Substitutions in a minibinder against a plasmid stabilization system protein

The starting design was a helical minibinder of 86 residues, modelled against a plasmid stabilization system protein from the Terrabacteria group. The target sequence may represent one domain of that protein.

Target sequence: MTYKIKYLPLAVQDLNDIARYLSGFYPKTASRVLKELREKITKLGDTPKMCEVYRPDPAYRRMVVDQYLVFYRVNDEIKTVEVHRVLRGSWNLPQYLE

Starting design: EETIEELKEEVEEAEDEDEVAKALRKLFLFLEEKEVKSVEEVEIAFDLFGELGMQAAEISDDDEISDLMLEIQEKIAEKMEEKREQ

Modelled complex:
């Protein structure tokens, strides 16, 4: 059974900001990182609960991709992985999740 | 011969799922078929995608629309990489 992947509006904005940042400053890296993010997030549909629960707010799970953290929730009632944020690991994460 | 400025008007006017999908496809075709002239045009494409992508995420659960959004984003990044290396 494969869960659907839903990107929430802020996650789309996060990815757009990452794409703009990487393509401007790290040109040979940007499309590789974006493709890796897309591929890894898509695979969550097959194994939604493989990543660790995010202990400060256990409604979230956290997947590490390169230097980015993908915060998502698993909604079993509608069989959907909800991608809420994609943030850099060096950020003060609690303020971006709340 | 649609310019990125003409596309901006279409993005701003899109309201329902069909209009958003159409605007996304036009943005994708612009990036595939037109020679992007400058870093400024790529920055405008990022802005248009940001608006369309958030709107699409709010109103659509369609996997094909989601895949198109990600392909556009990857293409815009590729275009910026090309212009930055010139």
């Amino acid at each position: 059974m494969t869960y659907k992947i839903k990107y929430l509006p802020l996650a789309v904005q996060d990815l757009n900001d990452i794409a703009r940042y990487l393509s401007g400053f790290y040109p040979k890296t940007a499309s590789r990182v974006l493709k890796e993010l897309r591929e890894k997030i898509t695979k969550l549909g097959d194994t939604p609960k493989m990543c660790e629960v995010y202990r400060p707010d256990p409604a979230y799970r956290r997947m590490v991709v390169d230097q980015y953290l993908v915060f998502y929730r698993v909604n079993d009632e509608i069989k959907t992985v909800e991608v809420h944020r994609v943030l850099r690991g060096s950020w003060n994460l609690p303020q971006y999740l709340e | 011969e649609e310019t990125i400025e003409e596309l901006k008007e279409e993005v701003e006017e899109a309201e329902d799922e069909d209009e958003v999908a159409k605007a996304l496809r036009k943005l994708f075709l612009f990036l595939e078929e037109k020679e992007v002239k400058s870093v400024e045009e790529v920055e405008i494409a990022f802005d248009l995608f940001g608006e369309l992508g958030m709107q699409a995420a709010e109103i659509s659960d369609d996997d094909e629309i989601s895949d198109l959004m990600l392909e556009i984003q990857e293409k815009i990044a590729e275009k910026m990489e090309e212009k930055r290396e010139q």

The binder lay against the target with its third and fourth helices and the loop between them. On helix 3, Glu43 and Asp47 formed salt bridges with target Arg20, while Phe46, Phe49 and Met54 covered the target helix from Pro9 to Arg20. Binder Ala57, Ser60 and Asp61 used their backbones to hydrogen bond with the target strand at Lys4 and Lys6. On helix 4, Leu70 rested against target Tyr7 and Arg38, and glutamates 71, 74 and 78 paired with target Arg38 and Lys35.

Nothing here was measured: the structures were predicted, and every statement about binding was inferred from them. Each mutant was built on, and compared with, the best design so far, called the template. All substitutions were in the binder.

1. Tyrosine in place of Ala77, with threonine in place of Glu81, was expected to reduce affinity greatly. In helix 4 of the template, Ala77 had grazed target Ser23 and Leu34, while Glu81 had lain against Pro27 and Ala30 and hydrogen bonded to the backbone of Ala30 and Ser31. The mutant could not be placed reliably on the target. A large ring may not have fitted where a methyl group sat, but the loss of the glutamate could also have contributed.

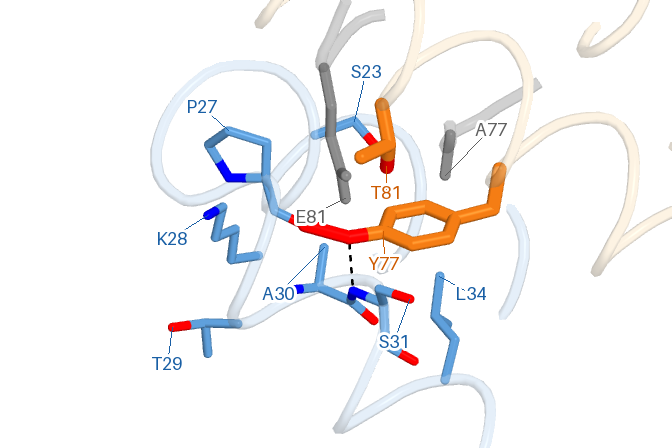
Tyrosine for Ala77 and threonine for Glu81 near target Ser23, Pro27, Ala30, Ser31 and Leu34, with old side chains in gray, new ones in orange and target residues in blue. The close-ups each come from a single predicted structure, whose polar contacts are dashed; a bond that most other predictions lack is treated as absent in the text.

2. A large drop in affinity was also expected with aspartate in place of Phe46 and tyrosine in place of Gln73. Phe46, on helix 3, had covered target Ala19 and Arg20, and Gln73, on helix 4, had met Leu15 and Ala19. Again no trustworthy pose emerged. Putting a charge on this largely nonpolar patch, crowding it with tyrosine, or both might have been responsible.

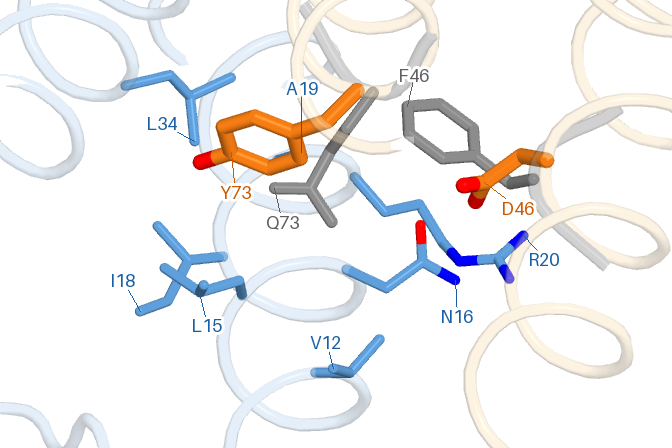
Aspartate for Phe46 and tyrosine for Gln73, laid onto the template's pose, near target Leu15, Asn16, Ala19 and Arg20.

3. Serine in place of Gly50 was expected to reduce affinity sharply. This helix 3 glycine had only brushed target Asn16. The serine hydrogen bonded to that residue, but binder Glu81 lost its bond to the backbone of target Ser31. Possibly the helices approached too closely here to admit a side chain without shifting the binder.

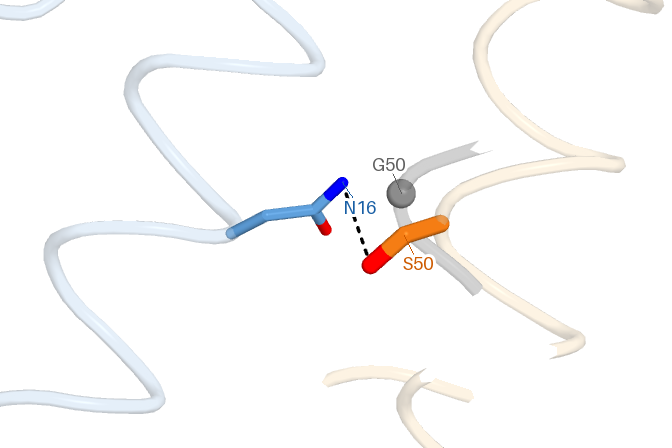
Serine for Gly50 beside target Asn16.

4. With glycine in place of Ala57, affinity was expected to fall steeply. The alanine, late in helix 3, had touched target Pro9 and made a backbone hydrogen bond to Lys6. The mutant's position on the target was uncertain. Glycine would remove the methyl contact and loosen the helix, which may have unsettled the backbone bond as well.

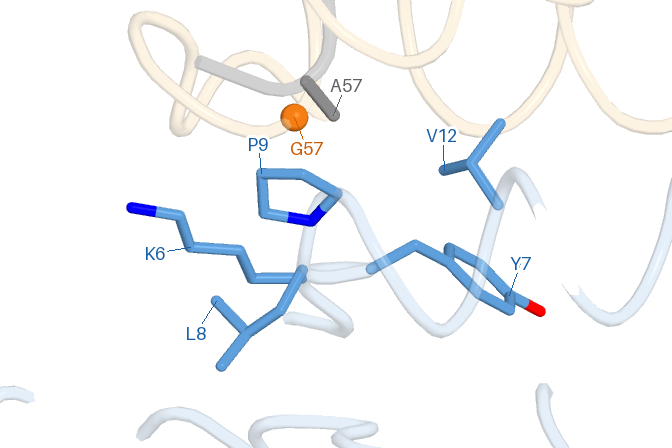
Glycine for Ala57 near target Lys6, Tyr7, Pro9 and Val12.

5. Threonine in place of Met54 and serine in place of Met80 were together expected to enhance affinity. On helix 3, Met54 had leaned on target Pro9 and Gln13, whereas the threonine only skimmed that surface. On helix 4, Ser80 replaced the methionine's contact with target Ser23 by a hydrogen bond to its backbone. Binder Phe46 now reached Ser23, Ala77 met Ala30, and Gln73 bonded to the backbone of Leu15, although Glu81 lost its bond to Ser31. Shorter side chains may have let the helices settle closer, but their separate effects were unknown. This mutant became the template.

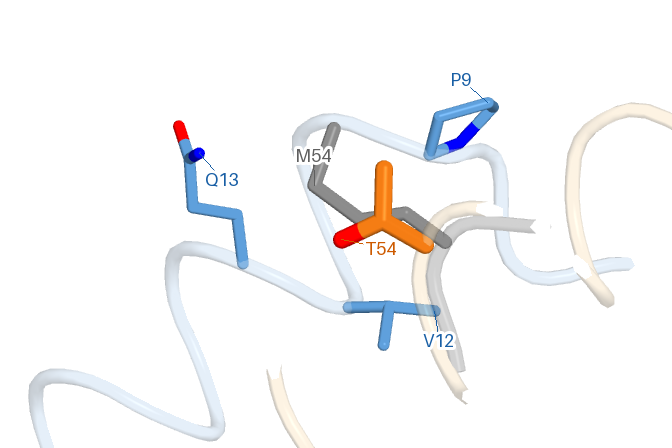
Threonine for Met54 near target Pro9, Val12 and Gln13.

6. Leucine in place of Ser66 was expected to leave affinity about the same. The serine, early in helix 4, had made no consistent contact, and the leucine reached the ring of target Tyr7. Binder Met69 gained contact with target Val12, among other small gains, but Phe46 drew away from Ser23 and Gln73 lost its Ala19 contact and its bond to Leu15. The changes apparently cancelled, and the template was kept.

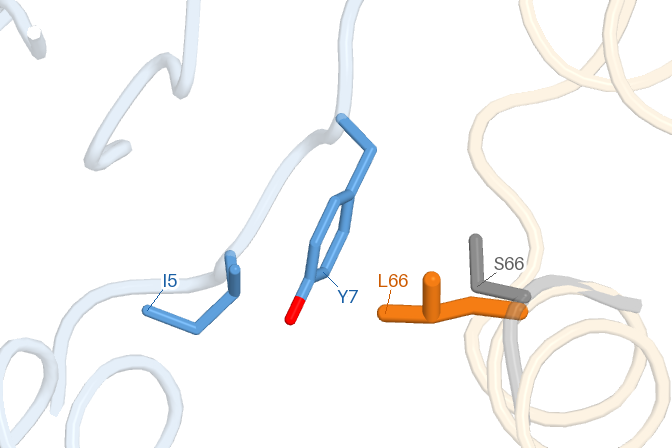
Leucine for Ser66 near target Ile5 and Tyr7.

7. Lysine in place of Arg84 was expected to reduce affinity. Near the end of helix 4, the arginine had hydrogen bonded to the backbone of target Ser23 and lain against Pro27. Lysine kept the charge but made only glancing contact with Ser23 and Gly24, and binder Ala77 parted from target Ala30. In this template, the longer reach and broader bonding group of arginine seemed to matter.

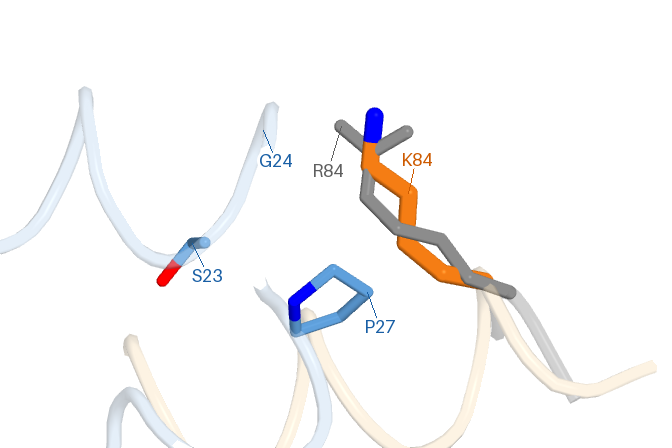
Lysine for Arg84 near target Ser23, Gly24 and Pro27.

8. Affinity was expected to decline with phenylalanine in place of Leu27 and arginine in place of Glu81. Binder position 27, on helix 2, stayed clear of the target with either side chain. Glu81 had touched target Pro27 and Lys28, while the arginine kept only Pro27. Binder Asp61 moved against target Lys6, and Ala77 lost Ala30. The cost could have come from placing a positive charge near Lys28 or from disturbing the binder's own fold.

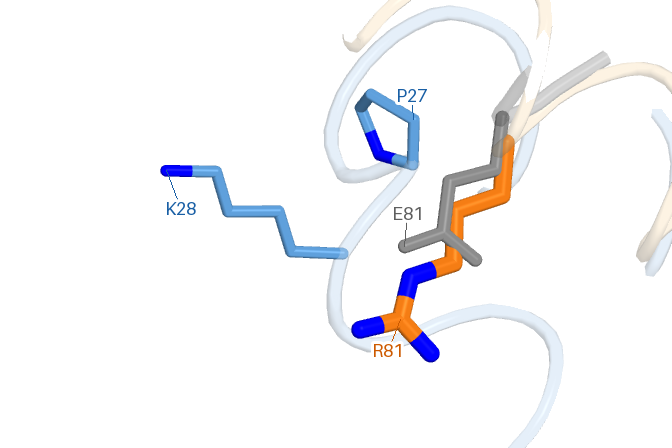
Arginine for Glu81 near target Pro27 and Lys28.

9. Proline in place of Glu43, combined with glutamate in place of Arg84, was expected to reduce affinity severely. The proline gave up the salt bridge with target Arg20 and might also have strained helix 3. Glu84 still touched target Pro27 but lacked the bond to the Ser23 backbone, as a carboxylate cannot donate a hydrogen bond to a carbonyl. Binder Gln73 also lost its bond to Leu15 and its contact with Ala19.

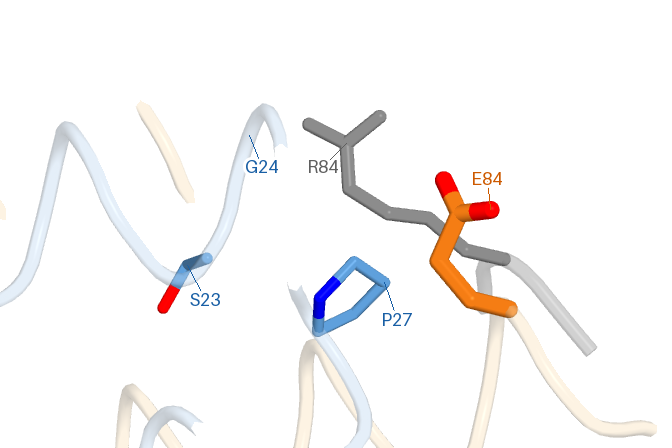
Glutamate for Arg84 near target Ser23, Gly24 and Pro27.

10. Glutamine in place of Glu43 was expected to lower affinity. The amide still lay against target Arg20 and hydrogen bonded to it, but the salt bridge was gone. Because the side chains were so similar in size, the comparison suggested that the negative charge itself was useful.

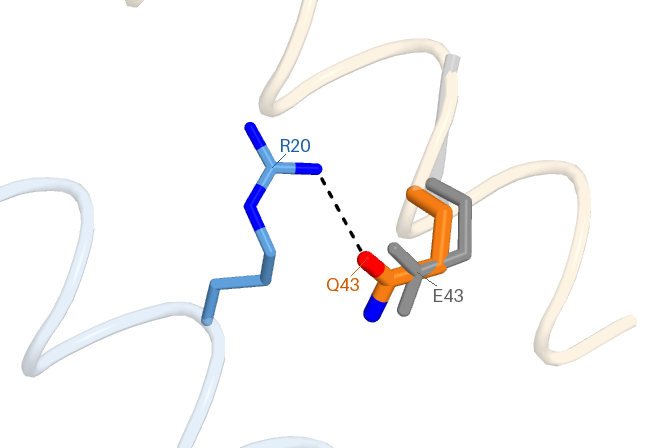
Glutamine for Glu43 beside target Arg20.

11. Leucine in place of Gln73 and isoleucine in place of Glu74 were expected to enhance affinity greatly. Gln73 had bonded to the backbone of target Leu15 and touched Leu15, Ala19 and Leu34. The leucine instead nestled against Leu15, Asn16 and Ala19. Ile74 traded a salt bridge with target Arg38 for contact with Leu34, Lys35 and Arg38, probably along the hydrocarbon stems of the basic side chains. Elsewhere, binder Asp63 and Ser66 gained hydrogen bonds to the backbone of target Ile5, and Ala57 reached Leu8. The middle of helix 4 thus appeared to face a surface better suited to nonpolar residues, although neither substitution was tested alone. Both were carried into the new template.

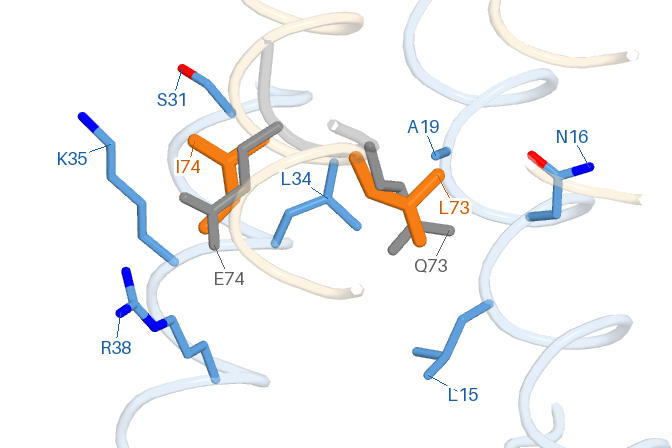
Leucine for Gln73 and isoleucine for Glu74 among target Leu15, Asn16, Ala19, Leu34, Lys35 and Arg38.

12. Glutamate in place of Leu70, with glycine in place of Leu73, was expected to cause a large loss of affinity. Glu70 kept the leucine's contacts with target Tyr7 and Arg38, adding a hydrogen bond to the former and a salt bridge with the latter. Gly73, however, left Leu15, Asn16 and Ala19 and only grazed Leu34. Binder Phe49 slipped off target Val12, Ser66 left Tyr7, and Asp63 lost its bond to Ile5. The new polar bonds evidently did not repay the removal of nonpolar bulk from the center of the interface.

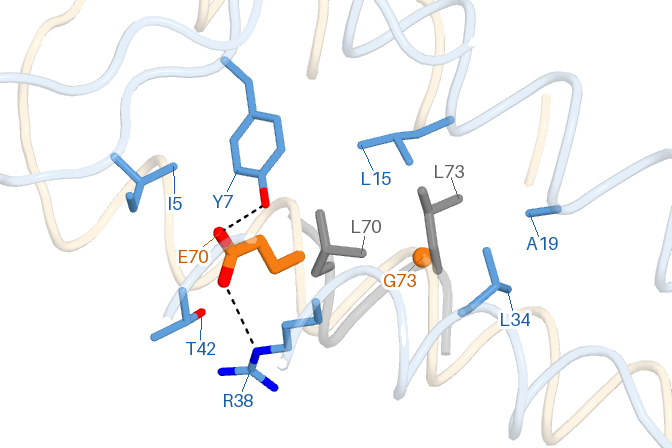
Glutamate for Leu70 and glycine for Leu73 near target Tyr7, Leu15, Ala19, Leu34 and Arg38.

13. No clear change in affinity was expected from arginine in place of Glu81 together with lysine in place of Arg84. Arg81 preserved the contacts with target Pro27 and Lys28, while Lys84 kept Pro27 but lost Ser23. Binder Met69 gained target Tyr7 and Leu70 gained Leu15, whereas Ala77 left Ser31. Both substitutions had appeared in poorer mutants earlier, so their effects seemed to depend on context, perhaps on the more nonpolar center of this template. The template was retained.

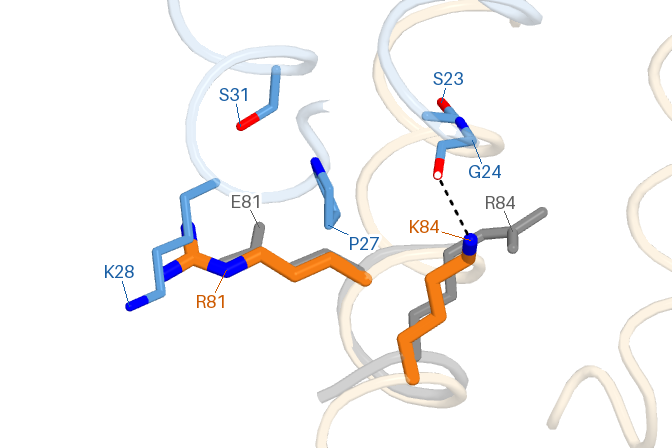
Arginine for Glu81 and lysine for Arg84 near target Ser23, Gly24, Pro27, Lys28 and Ser31.

14. Arginine in place of Glu71 was expected to enhance affinity. On helix 4, the glutamate had lain against target Arg38 and formed a salt bridge with it. The arginine stayed in contact but brought a like charge close. Arginines can stack, and nearby binder Asp67 might have offset the repulsion, but the contacts did not explain the gain. This mutant became the template.

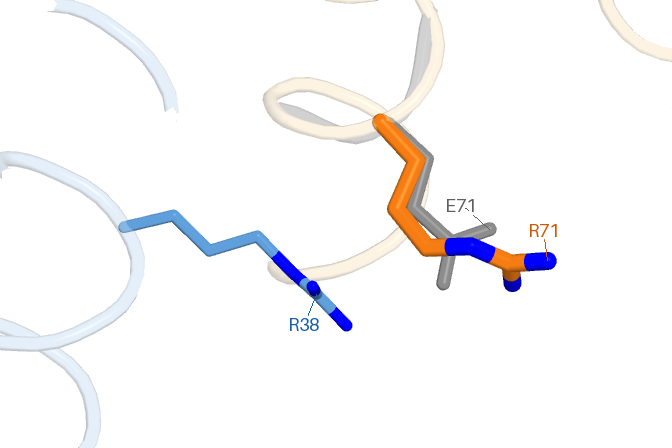
Arginine for Glu71 beside target Arg38.

15. Isoleucine in place of Leu70 and lysine in place of Arg84 were expected to reduce affinity. Leu70 had spanned target Tyr7, Leu15 and Arg38, whereas the isoleucine, which branches nearer the backbone, touched Leu37 and Arg38 instead. Lys84 kept target Pro27, and its hydrogen bond went to the backbone of Gly24 rather than Ser23. Losing Tyr7 and Leu15 was a plausible cause, but the lysine could have shared the cost.

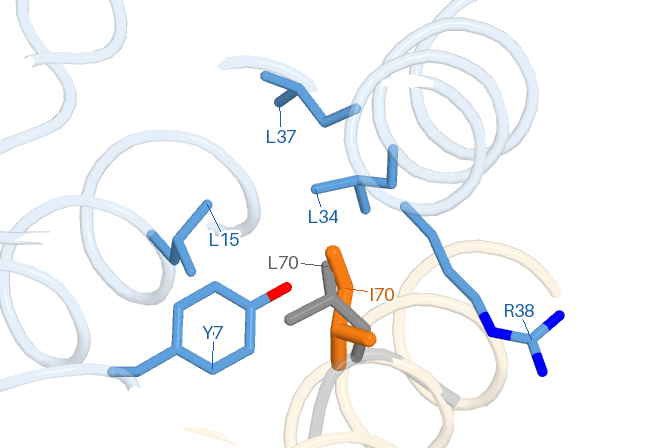
Isoleucine for Leu70 among target Tyr7, Leu15, Leu34, Leu37 and Arg38.

16. With leucine in place of Glu58 and serine in place of Asp63, expected affinity was essentially unchanged. Leu58, on helix 3, touched target Pro9 just as the glutamate had. Ser63, at the start of helix 4, lost contact with target Lys4 but preserved the hydrogen bond to the Ile5 backbone. Neither acidic charge appeared essential, and the template stayed as it was.

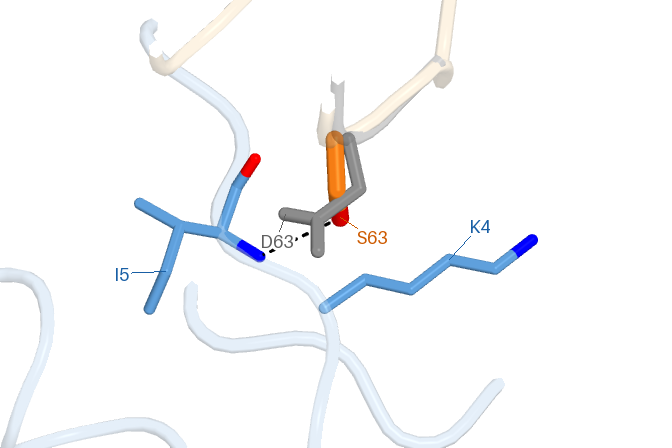
Serine for Asp63 near target Lys4 and Ile5.

17. Aspartate in place of Phe46 and tyrosine in place of Asp63 were expected to reduce affinity drastically. Asp46 formed a salt bridge with target Arg20, but gave up the ring's contacts with Ala19 and Ser23 and the backbone bond to Asn16. Binder Glu43 lost its own pairing with Arg20, and Leu73 left Ala19. Tyr63 touched target Lys4 without bonding to Ile5. The aspartate seemed merely to displace an existing salt bridge while uncovering nonpolar surface, though the tyrosine may have added to the damage.

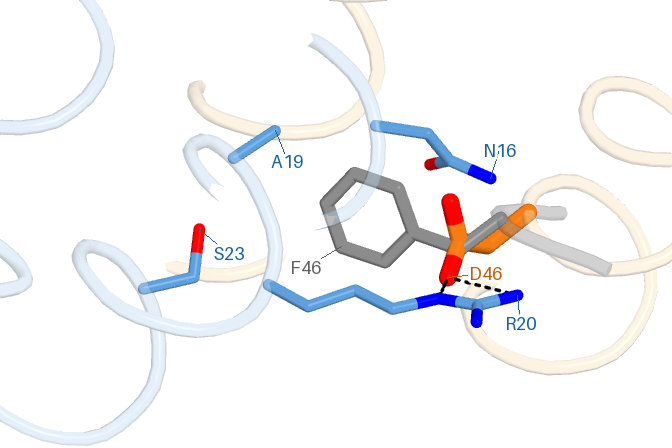
Aspartate for Phe46 near target Asn16, Ala19, Arg20 and Ser23.

18. A steep fall in affinity was expected with valine in place of Ala57 and glutamine in place of Ala77. Val57 touched target Tyr7, Pro9 and Val12, but its backbone bond to Lys6 disappeared, as did that of binder Ser60. Gln77 kept target Ala30 and Ser31, reached Leu34 and bonded to the backbone of Pro27. Binder Glu43 and Glu81 lost close contact with target Arg20 and Lys28, respectively. Although both new side chains touched more of the target, their bulk may have wedged the proteins apart.

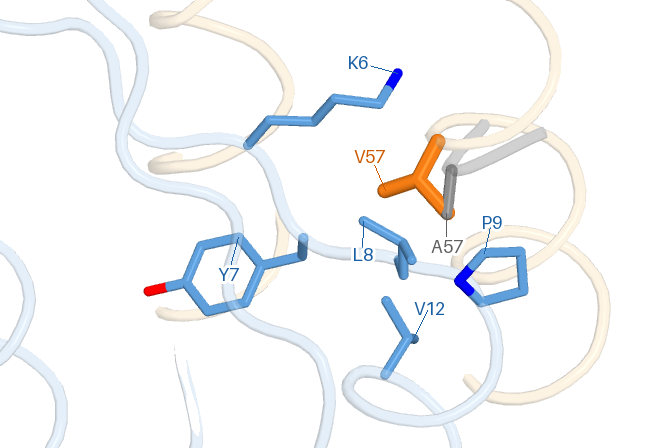
Valine for Ala57 near target Lys6, Tyr7, Pro9 and Val12.

The best design overall was mutant 14, which carried Thr54, Arg71, Leu73, Ile74 and Ser80. Its modelled interface was confident, and it was expected to have much higher affinity than the starting design.

Final design: EETIEELKEEVEEAEDEDEVAKALRKLFLFLEEKEVKSVEEVEIAFDLFGELGTQAAEISDDDEISDLMLRILIKIAEKSEEKREQ

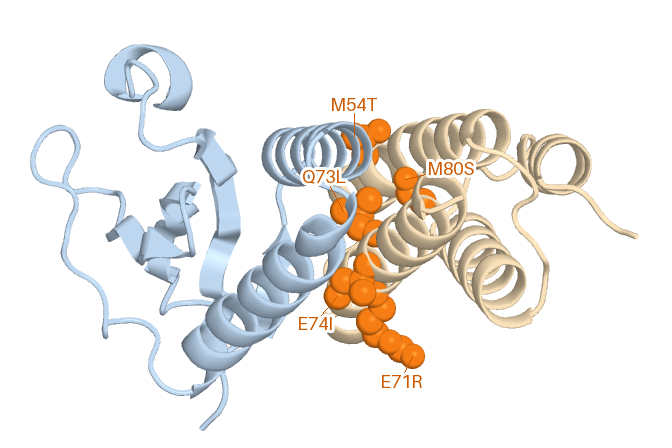
The whole final complex, with the target in pale blue, the binder in pale orange and the side chains that differ from the start as orange spheres.

For this target, the predictions favored a nonpolar center. Binder Phe46 and Phe49 covered the target helix from Val12 to Ser23, Leu70 reached Tyr7 and Leu15, Leu73 sat against Leu15 and Ala19, and Ile74 lay along Leu34, Lys35 and Arg38. Small residues were preferred where the proteins came close, with glycine at binder position 50 and alanine at 57 and 77, and the shorter Thr54 and Ser80 helped as a pair.

Around that center, the predictions favored a negative charge at binder position 43 for target Arg20 and, less consistently, arginine at 84 for the Ser23 backbone. The best model also kept hydrogen bonds from binder Ala57 and Ser60 to target Lys6 and from Asp63 and Ser66 to Ile5, along with salt bridges from Asp47, Asp61, Asp67 and Glu78 to the target's basic residues. Charge matching was not a sufficient guide, since arginine was preferred to glutamate at position 71, beside target Arg38. The predictions argued against adding bulk at the close approaches, putting glycine at 57 or 73, and trading central nonpolar side chains for charged ones, even when a new hydrogen bond or salt bridge appeared. Many of these preferences rested on paired substitutions and were correspondingly less certain.